Exposed aromatic rings lie among charged and polar groups at this site on a Pristionchus cell wall hydrolase SleB domain-containing protein. A binder has to cover the rings while leaving the polar groups a partner or access to water. All structures and effects on binding described here were inferred from computer predictions of the complex, and none was measured.

Target sequence: MAISYTPRDFDVLKKTIWLEARGEPHEGQVAVAYVIKNRARANRGYWGGSTIAGVCLHPRQFSAWDNRKPETTNPSGQGWEGMDSWVKGVLDGNVADPTNGALYYINPALCNPSWTKNVRAGAKIGNHQFYHDK

Starting 68-residue minibinder: MEEVFARLNPEEREIFEDVLRDFRAEMAREGRPVTIETLRDFYVDYPKIYHGRHERELDRIERVIRSV

Folding the sequences together gives this model.
């Protein structure tokens, strides 16, 4: 399913994935992009609303933006330069969602939040365990 | 809410400010009052939105919210 997006949405999504998941395998990067898309489609105020940029930039959602602005963040390198086609595919609905609609994820090597008992565990992709509402 | 702030350290307070922004917006949307009781209800599942970030601070904030 495609989502409406602006050039800013596209730019912010790429930068968010680069900063938050550049150490993950390709499928793991697609998975994080899909959590962002799935949240935007669900349209909750506490996730930043219905826009891709709104979800990415919602306070404390991603550490990438705690002390940075997208406007002054300039990624580079082979991994960055190859992102356009697959990120567009996620937004247009031409790349499959490897998480099957997940809304949450953690790196279980780094944390074990109590809320994981209140959600349904889904796929583990790369270093991330993905979760769904029950 | 002043009592909750008084018991938190500066980093926890910054996080709690963001929590309160989301909480107040949600209460306004639902037409519900902003009280410690409605905050406790809101906070039950709220920390999951952060993907595991701020685990210690969010746990500490929960304990304070429940104790006031």
């Amino acid at each position: 399913m495609a989502i409406s997006y602006t050039p800013r949405d596209f730019d912010v999504l790429k930068k968010t994935i680069w900063l938050e998941a550049r150490g993950e395998p390709h499928e793991g990067q697609v998975a994080v992009a899909y959590v962002i898309k799935n949240r935007a489609r669900a349209n909750r105020g506490y996730w930043g609303g219905s826009t891709i940029a709104g979800v990415c930039l919602h306070p404390r959602q991603f550490s990438a933006w705690d002390n940075r602005k997208p406007e002054t963040t300039n990624p580079s390198g082979q991994g960055w330069e190859g992102m356009d086609s697959w990120v567009k595919g996620v937004l247009d609905g031409n790349v499959a969602d490897p998480t099957n609609g997940a809304l949450y994820y953690i790196n279980p090597a780094l944390c074990n939040p109590s809320w994981t008992k209140n959600v349904r565990a889904g796929a583990k992709i790369g270093n991330h365990q993905f979760y769904h509402d029950k | 809410m002043e009592e909750v702030f008084a018991r938190l350290n500066p980093e926890e307070r910054e996080i709690f400010e963001d929590v309160l922004r989301d909480f107040r917006a949600e209460m306004a949307r639902e037409g519900r009052p902003v009280t410690i009781e409605t905050l406790r209800d809101f906070y039950v599942d709220y920390p999951k939105i952060y993907h595991g970030r701020h685990e210690r601070e969010l746990d500490r904030i929960e304990r304070v919210i429940r104790s006031v």

At the start, the binder's second helix lay against target Y46, H58 and R60. Its third helix and the following loop reached from target R39 to target W115, and its fourth helix met target P113. Each trial was compared with the working design, the best so far. Residues belong to the binder unless marked as the target's.

## Trial 1: I15E/I49W

I15E/I49W was predicted to diminish binding sharply. I15 had rested on target R60, while I49 had touched target Y46 and W47 and hydrogen-bonded through its backbone to target R39. The variant could not be placed reliably. Tryptophan may have been too bulky, but either substitution could have been responsible.

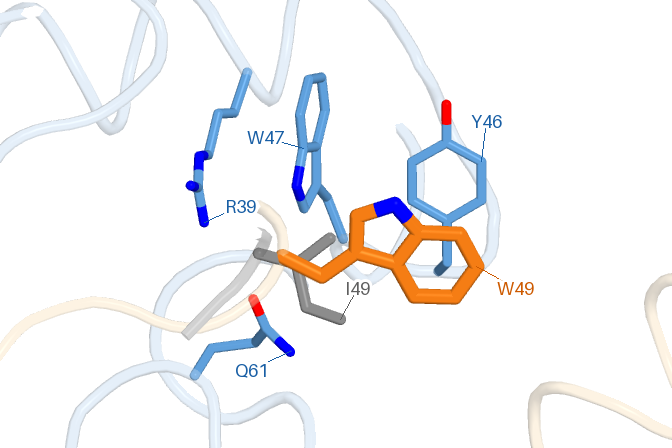
I49W near target R39, Y46, W47 and Q61, with the old side chain gray, the new one orange and target residues blue. Throughout, dashed lines are the polar contacts of just the one model drawn; the description keeps to bonds found in a majority of the models.

## Trial 2: Y50Q/G52A

Y50Q/G52A brought a large predicted loss, again leaving the binding geometry uncertain. Y50 had lain against target R60, and G52 had grazed target I106, C111, P113 and W115. Removing a ring or adding a methyl group in close quarters could each have disturbed this loop.

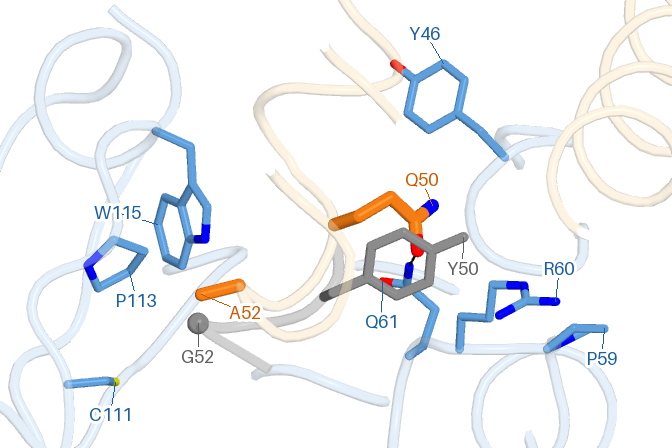
Y50Q/G52A with target R60, P113 and W115.

## Trial 3: I49A/H54Y

I49A/H54Y was expected to help and became the working design. A49 kept the backbone bond to target R39 but gave up contact with target Y46 and W47. Y54 leaned on target R60, as histidine had, and added a hydrogen bond to it. Binder F42 and Y46 settled onto target Y46, while H51 gained contact with target F62 and lost its bond to target Q61. A smaller residue at 49 may have allowed closer seating, though neither substitution was tested alone.

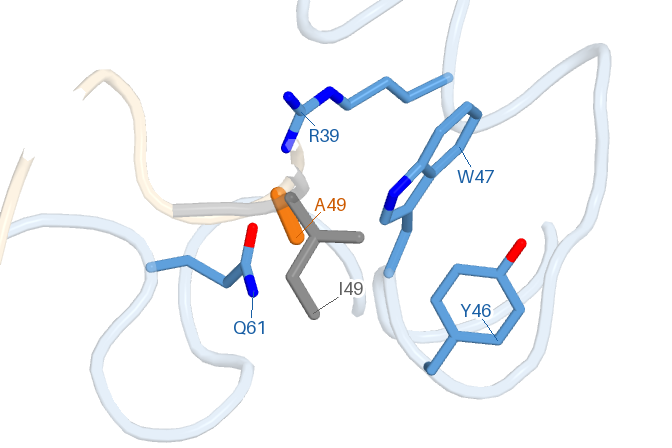
I49A beside target R39, Y46 and W47.

## Trial 4: Y50R

Y50R was expected to hurt badly. Arginine still touched target R60 and added a hydrogen bond to the backbone of target Y46. However, binder Y46 left target Y46, and Y54 switched its hydrogen bond from target R60 to target D66. A positive charge probably suited the neighboring arginine less well than a ring did.

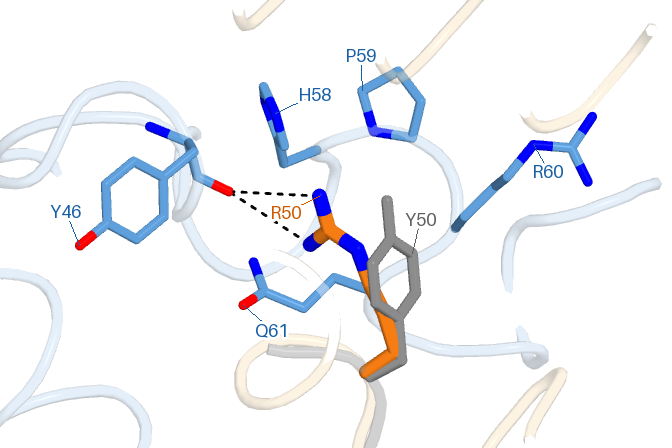
Y50R with target Y46 and R60.

## Trial 5: I15V

Shortening a second-helix side chain with I15V gave a predicted loss. Both residues only brushed target R60, so the contacts did not explain it.

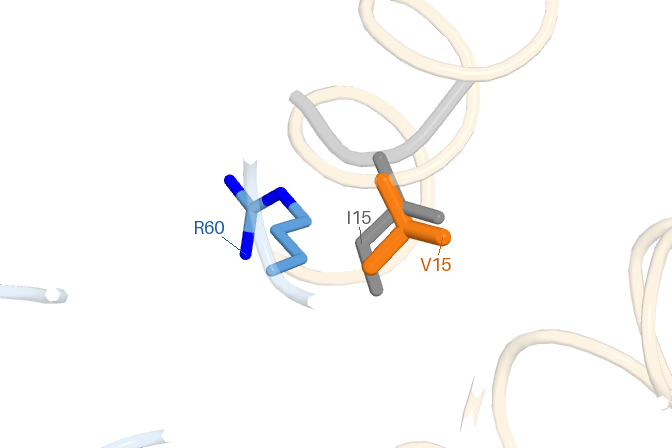
I15V next to target R60.

## Trial 6: L20I/Y50M

L20I/Y50M was predicted to diminish binding. Position 20 had no consistent target contact before or after, and M50 still lay against target R60. Flexible methionine may have been a poorer partner than a flat ring, or the branched isoleucine may have strained its helix.

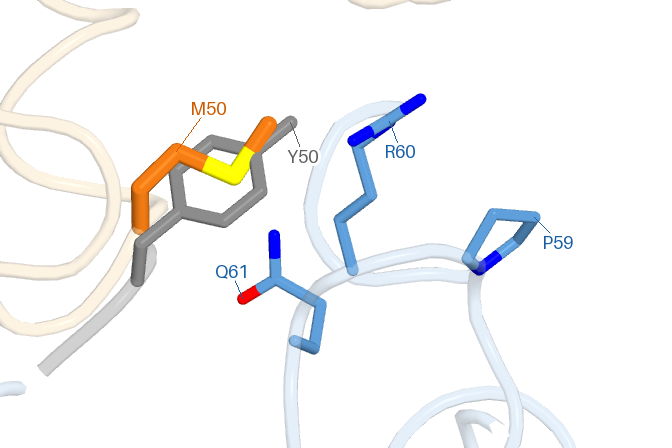
Y50M near target P59, R60 and Q61.

## Trial 7: F42L/K48L

With F42L/K48L came a large predicted loss and no dependable model of the complex. F42 had touched target Y46, and K48 had stretched across target Y104, W115 and V119. Leucine offered neither the ring of one nor the reach and charge of the other, but the two effects could not be separated.

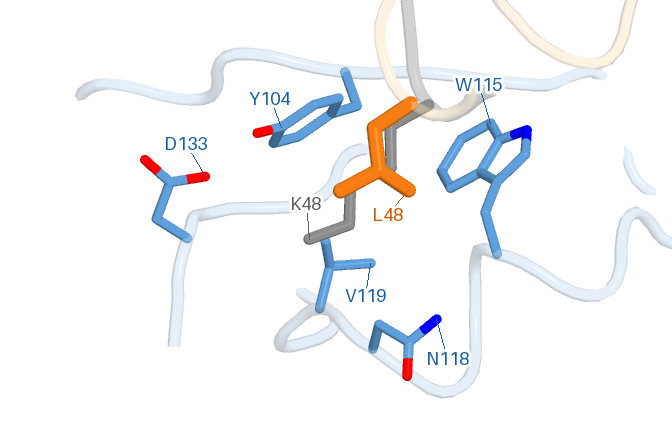
K48L among target Y104, W115, V119 and D133.

## Trial 8: P47R

P47R was predicted to boost binding and was carried forward. Proline had hardly reached target W115, whereas arginine lay against it. H51 gained a hydrogen bond to the backbone of target Q61, although Y54 lost its bond to target R60 and E55 let go of target N112. Arginine pairs well with aromatic rings, and removing proline may also have eased the third helix.

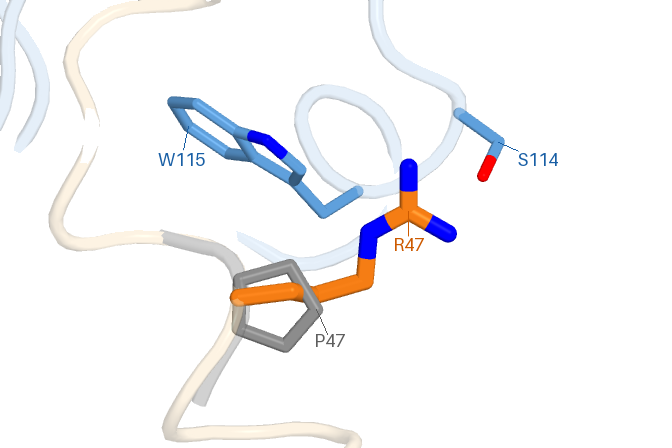
P47R beside target S114 and W115.

## Trial 9: A49N

A49N was expected to hurt. Asparagine kept the backbone bond to target R39, touched target Y46 and W47, and hydrogen-bonded to the latter. These additions may not have repaid the cost of crowding the site and stripping water from an amide.

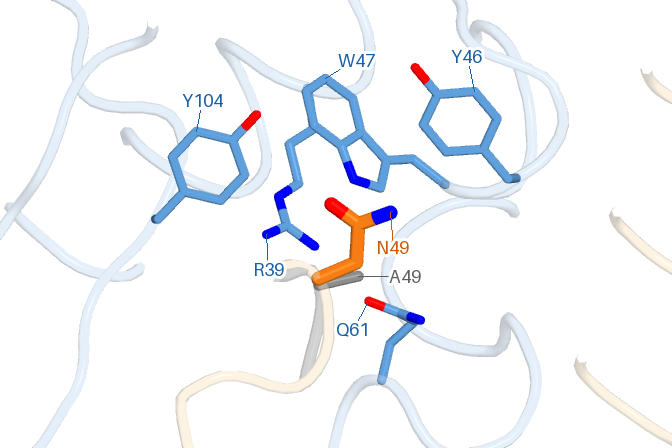
A49N with target R39, Y46 and W47.

## Trial 10: R53S

R53S produced a predicted loss. Arginine had rested on target S63, bonded to the backbone of target R60 and formed a salt bridge with target D66. Serine managed only a hydrogen bond to target S63. New contacts elsewhere, including a salt bridge from E14 to target R60, apparently did not compensate.

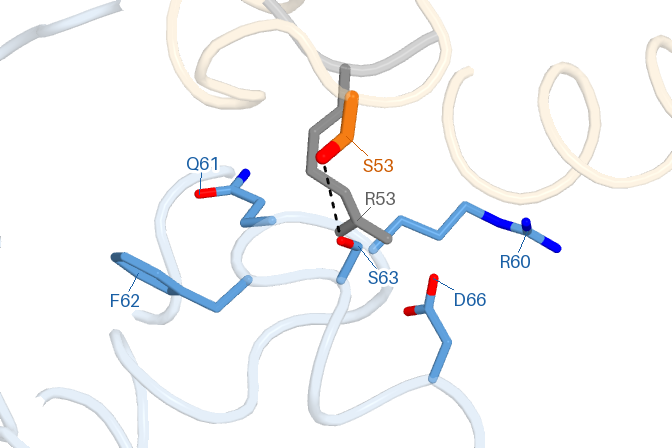
R53S near target R60, S63 and D66.

## Trial 11: Y50R

Y50R, now in the design carrying R47, was again predicted to diminish binding. Arginine traded contact with target R60 for target Q61 and bonded to the backbones of target Y46 and P59. Meanwhile, binder Y46 left target Y46, and H51 and R53 lost their bonds to the target backbone. As before, new hydrogen bonds seemed to come at the neighbors' expense.

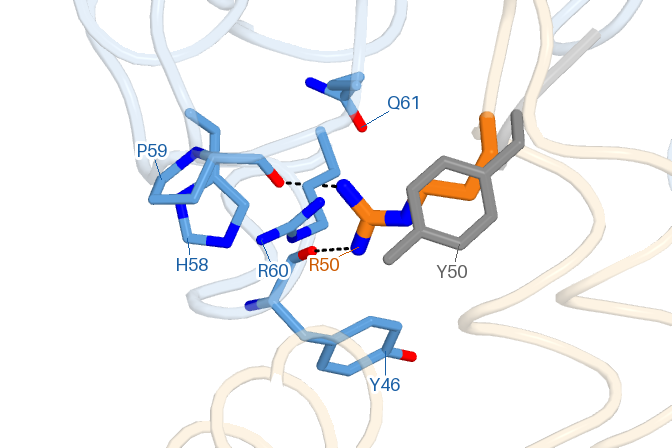
Y50R with target Y46, P59, R60 and Q61.

## Trial 12: D45E

D45E yielded a predicted gain and joined the working design. Aspartate had skimmed target Y46, while glutamate came near target D133, a like charge. That contact could not explain the gain, although glutamate's greater preference for helices might have contributed.

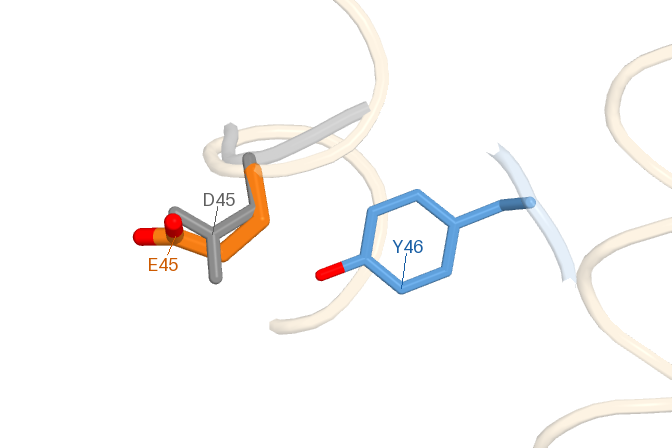
D45E near target Y46.

## Trial 13: E55L

E55L was expected to hurt considerably. Glutamate had rested on target P113 and hydrogen-bonded to target W115. Leucine touched target C111 and P113 but could not make that bond, and H51 lost its bond to the backbone of target Q61. Nonpolar contact seemed a poor replacement.

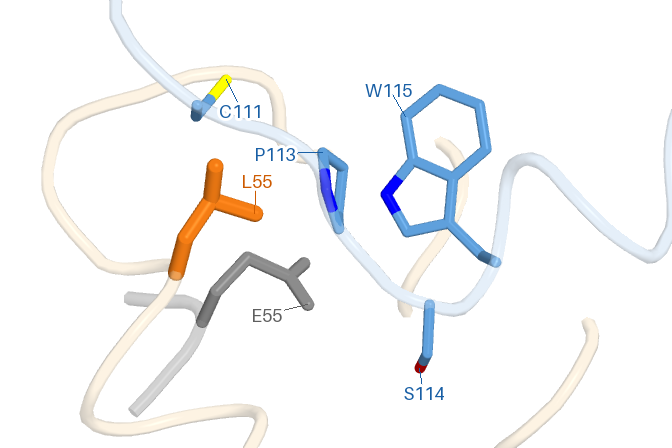
E55L with target C111, P113 and W115.

## Trial 14: F42Y

F42Y added only a hydroxyl group, yet the predicted loss was large. The ring stayed on target Y46, but E26 lost contact with that residue, Y50 left target Q61, and the salt bridge from K48 to target D133 broke. Accommodating the hydroxyl may have shifted the binder.

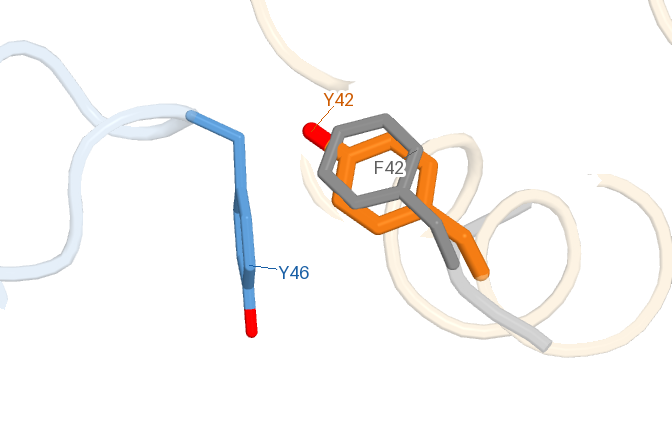
F42Y against target Y46.

## Trial 15: E55Q

E55Q was predicted to diminish binding. Like leucine, glutamine touched target C111 and P113 without bonding to target W115, and the H51 bond to target Q61 disappeared. Since glutamine is close to glutamate in size, the charged hydrogen-bond acceptor probably mattered.

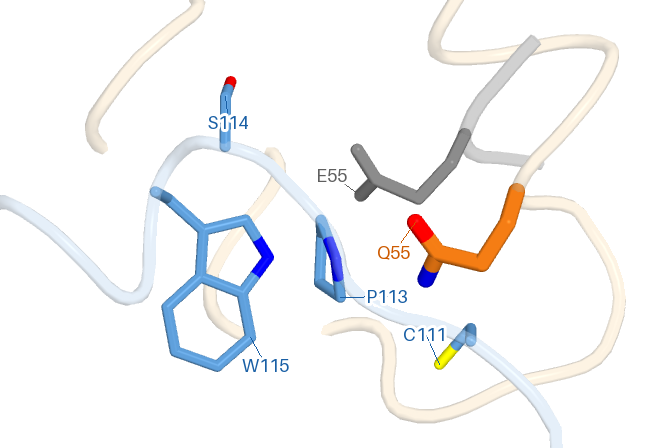
E55Q beside target C111, P113 and W115.

## Trial 16: Y54Q

For Y54Q, the predicted loss was severe. Tyrosine had lain against target R60, which glutamine scarcely reached. The A49 bond to target R39 also went, as did the contacts of binder Y46 and Y50 with target Y46 and Q61, respectively. The ring appeared to steady the wider interface.

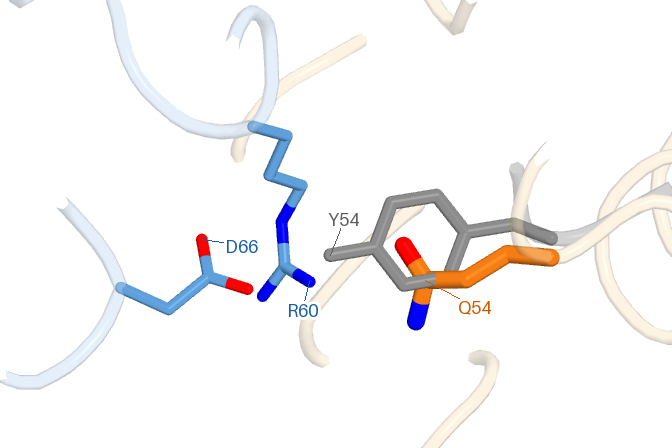
Y54Q with target R60 and D66.

## Trial 17: E14R

E14R left predicted binding about the same and was not kept. Glutamate had been at the fringe of target R60. Arginine put a like charge nearby, perhaps offset by a new salt bridge from E11 to that same residue.

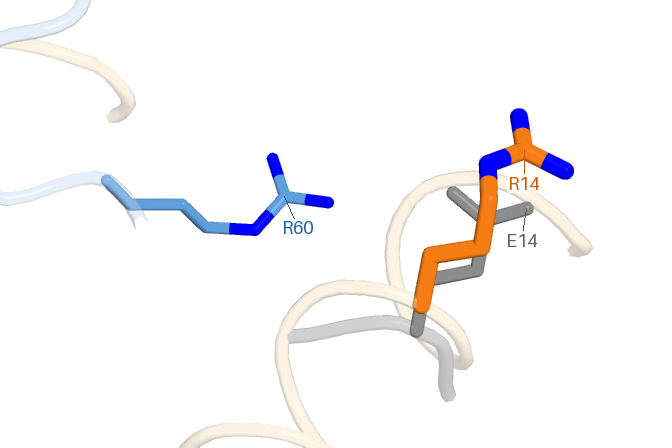
E14R near target R60.

## Trial 18: A49D/E55S

A49D/E55S was expected to hurt greatly. D49 replaced the backbone bond to target R39 with a salt bridge, bonded to target W47 and touched target Q61. S55 stayed on target P113 but lost the bond to target W115, and H51 lost its bond to target Q61. Both substitutions echoed earlier losses at these positions, so either could have contributed.

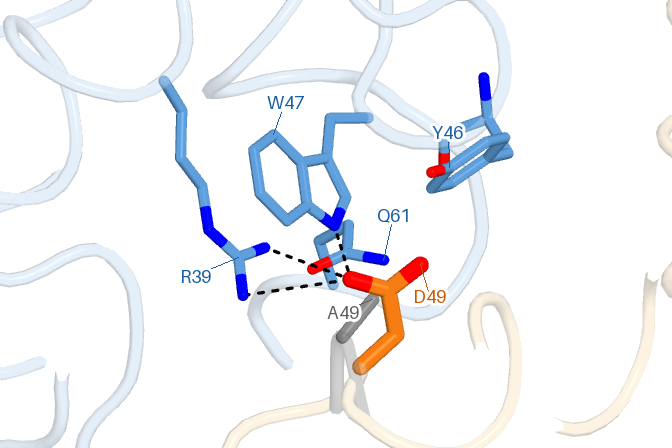
A49D among target R39, W47 and Q61.

## Trial 19: D22S/K48Y

D22S/K48Y was predicted to diminish binding steeply. S22 kept the hydrogen bond to target H58 but lost contact with target Y46. Y48 still covered target Y104, W115 and V119, exchanging the salt bridge with target D133 for a hydrogen bond to target N118. Either lost interaction could have mattered.

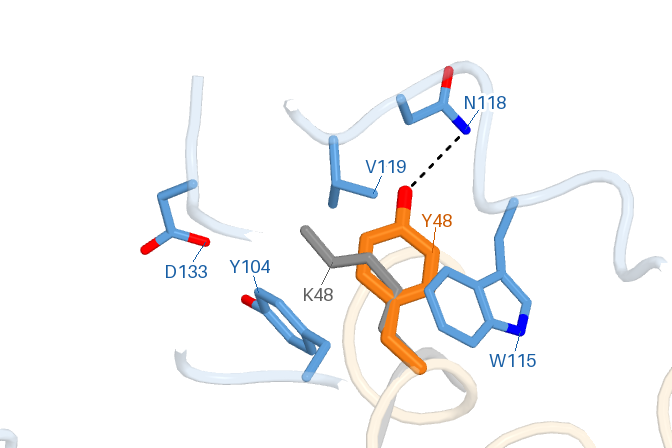
K48Y with target Y104, W115, N118 and D133.

## The final design

The best design, reached in trial 12, carried D45E/P47R/I49A/H54Y. It had a confidently modelled interface and a large predicted gain over the start.

Final sequence: MEEVFARLNPEEREIFEDVLRDFRAEMAREGRPVTIETLRDFYVEYRKAYHGRYERELDRIERVIRSV

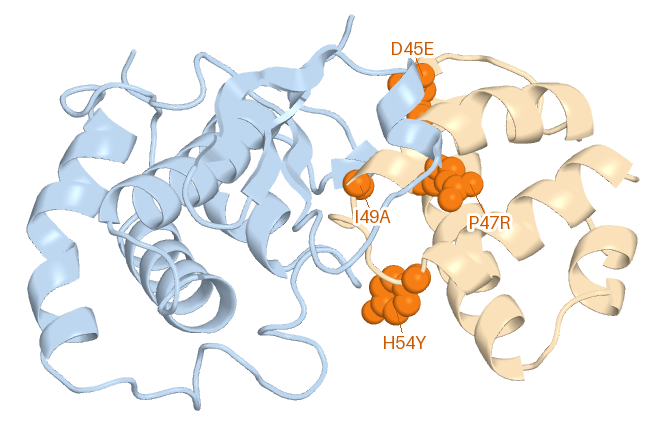
The final complex, with the target pale blue, the binder pale orange and side chains that differ from the start as orange spheres.

## What this target wants

The predictions favored tyrosines at binder positions 50 and 54 against target R60, with D18 supplying a salt bridge and I15 alongside. Around target Y46, they favored F42, accompanied by binder Y46, D22 and E26. Position 49 did best as alanine, bonding through its backbone to target R39, while H51 met target Q61, F62 and Y105.

Near target W115, the favored side chains were long and charged: K48 reaching target D133, E55 accepting a hydrogen bond, and arginine in place of proline at 47, although its ring contact was not consistent. Arginine was also preferred over serine at 53, and glutamate over aspartate at 45.

The predictions argued against removing the ring at 50 or 54, adding a hydroxyl at 42, neutralizing 55, or putting a larger polar residue at 49. Extra hydrogen bonds were often a poor trade when neighboring contacts gave way.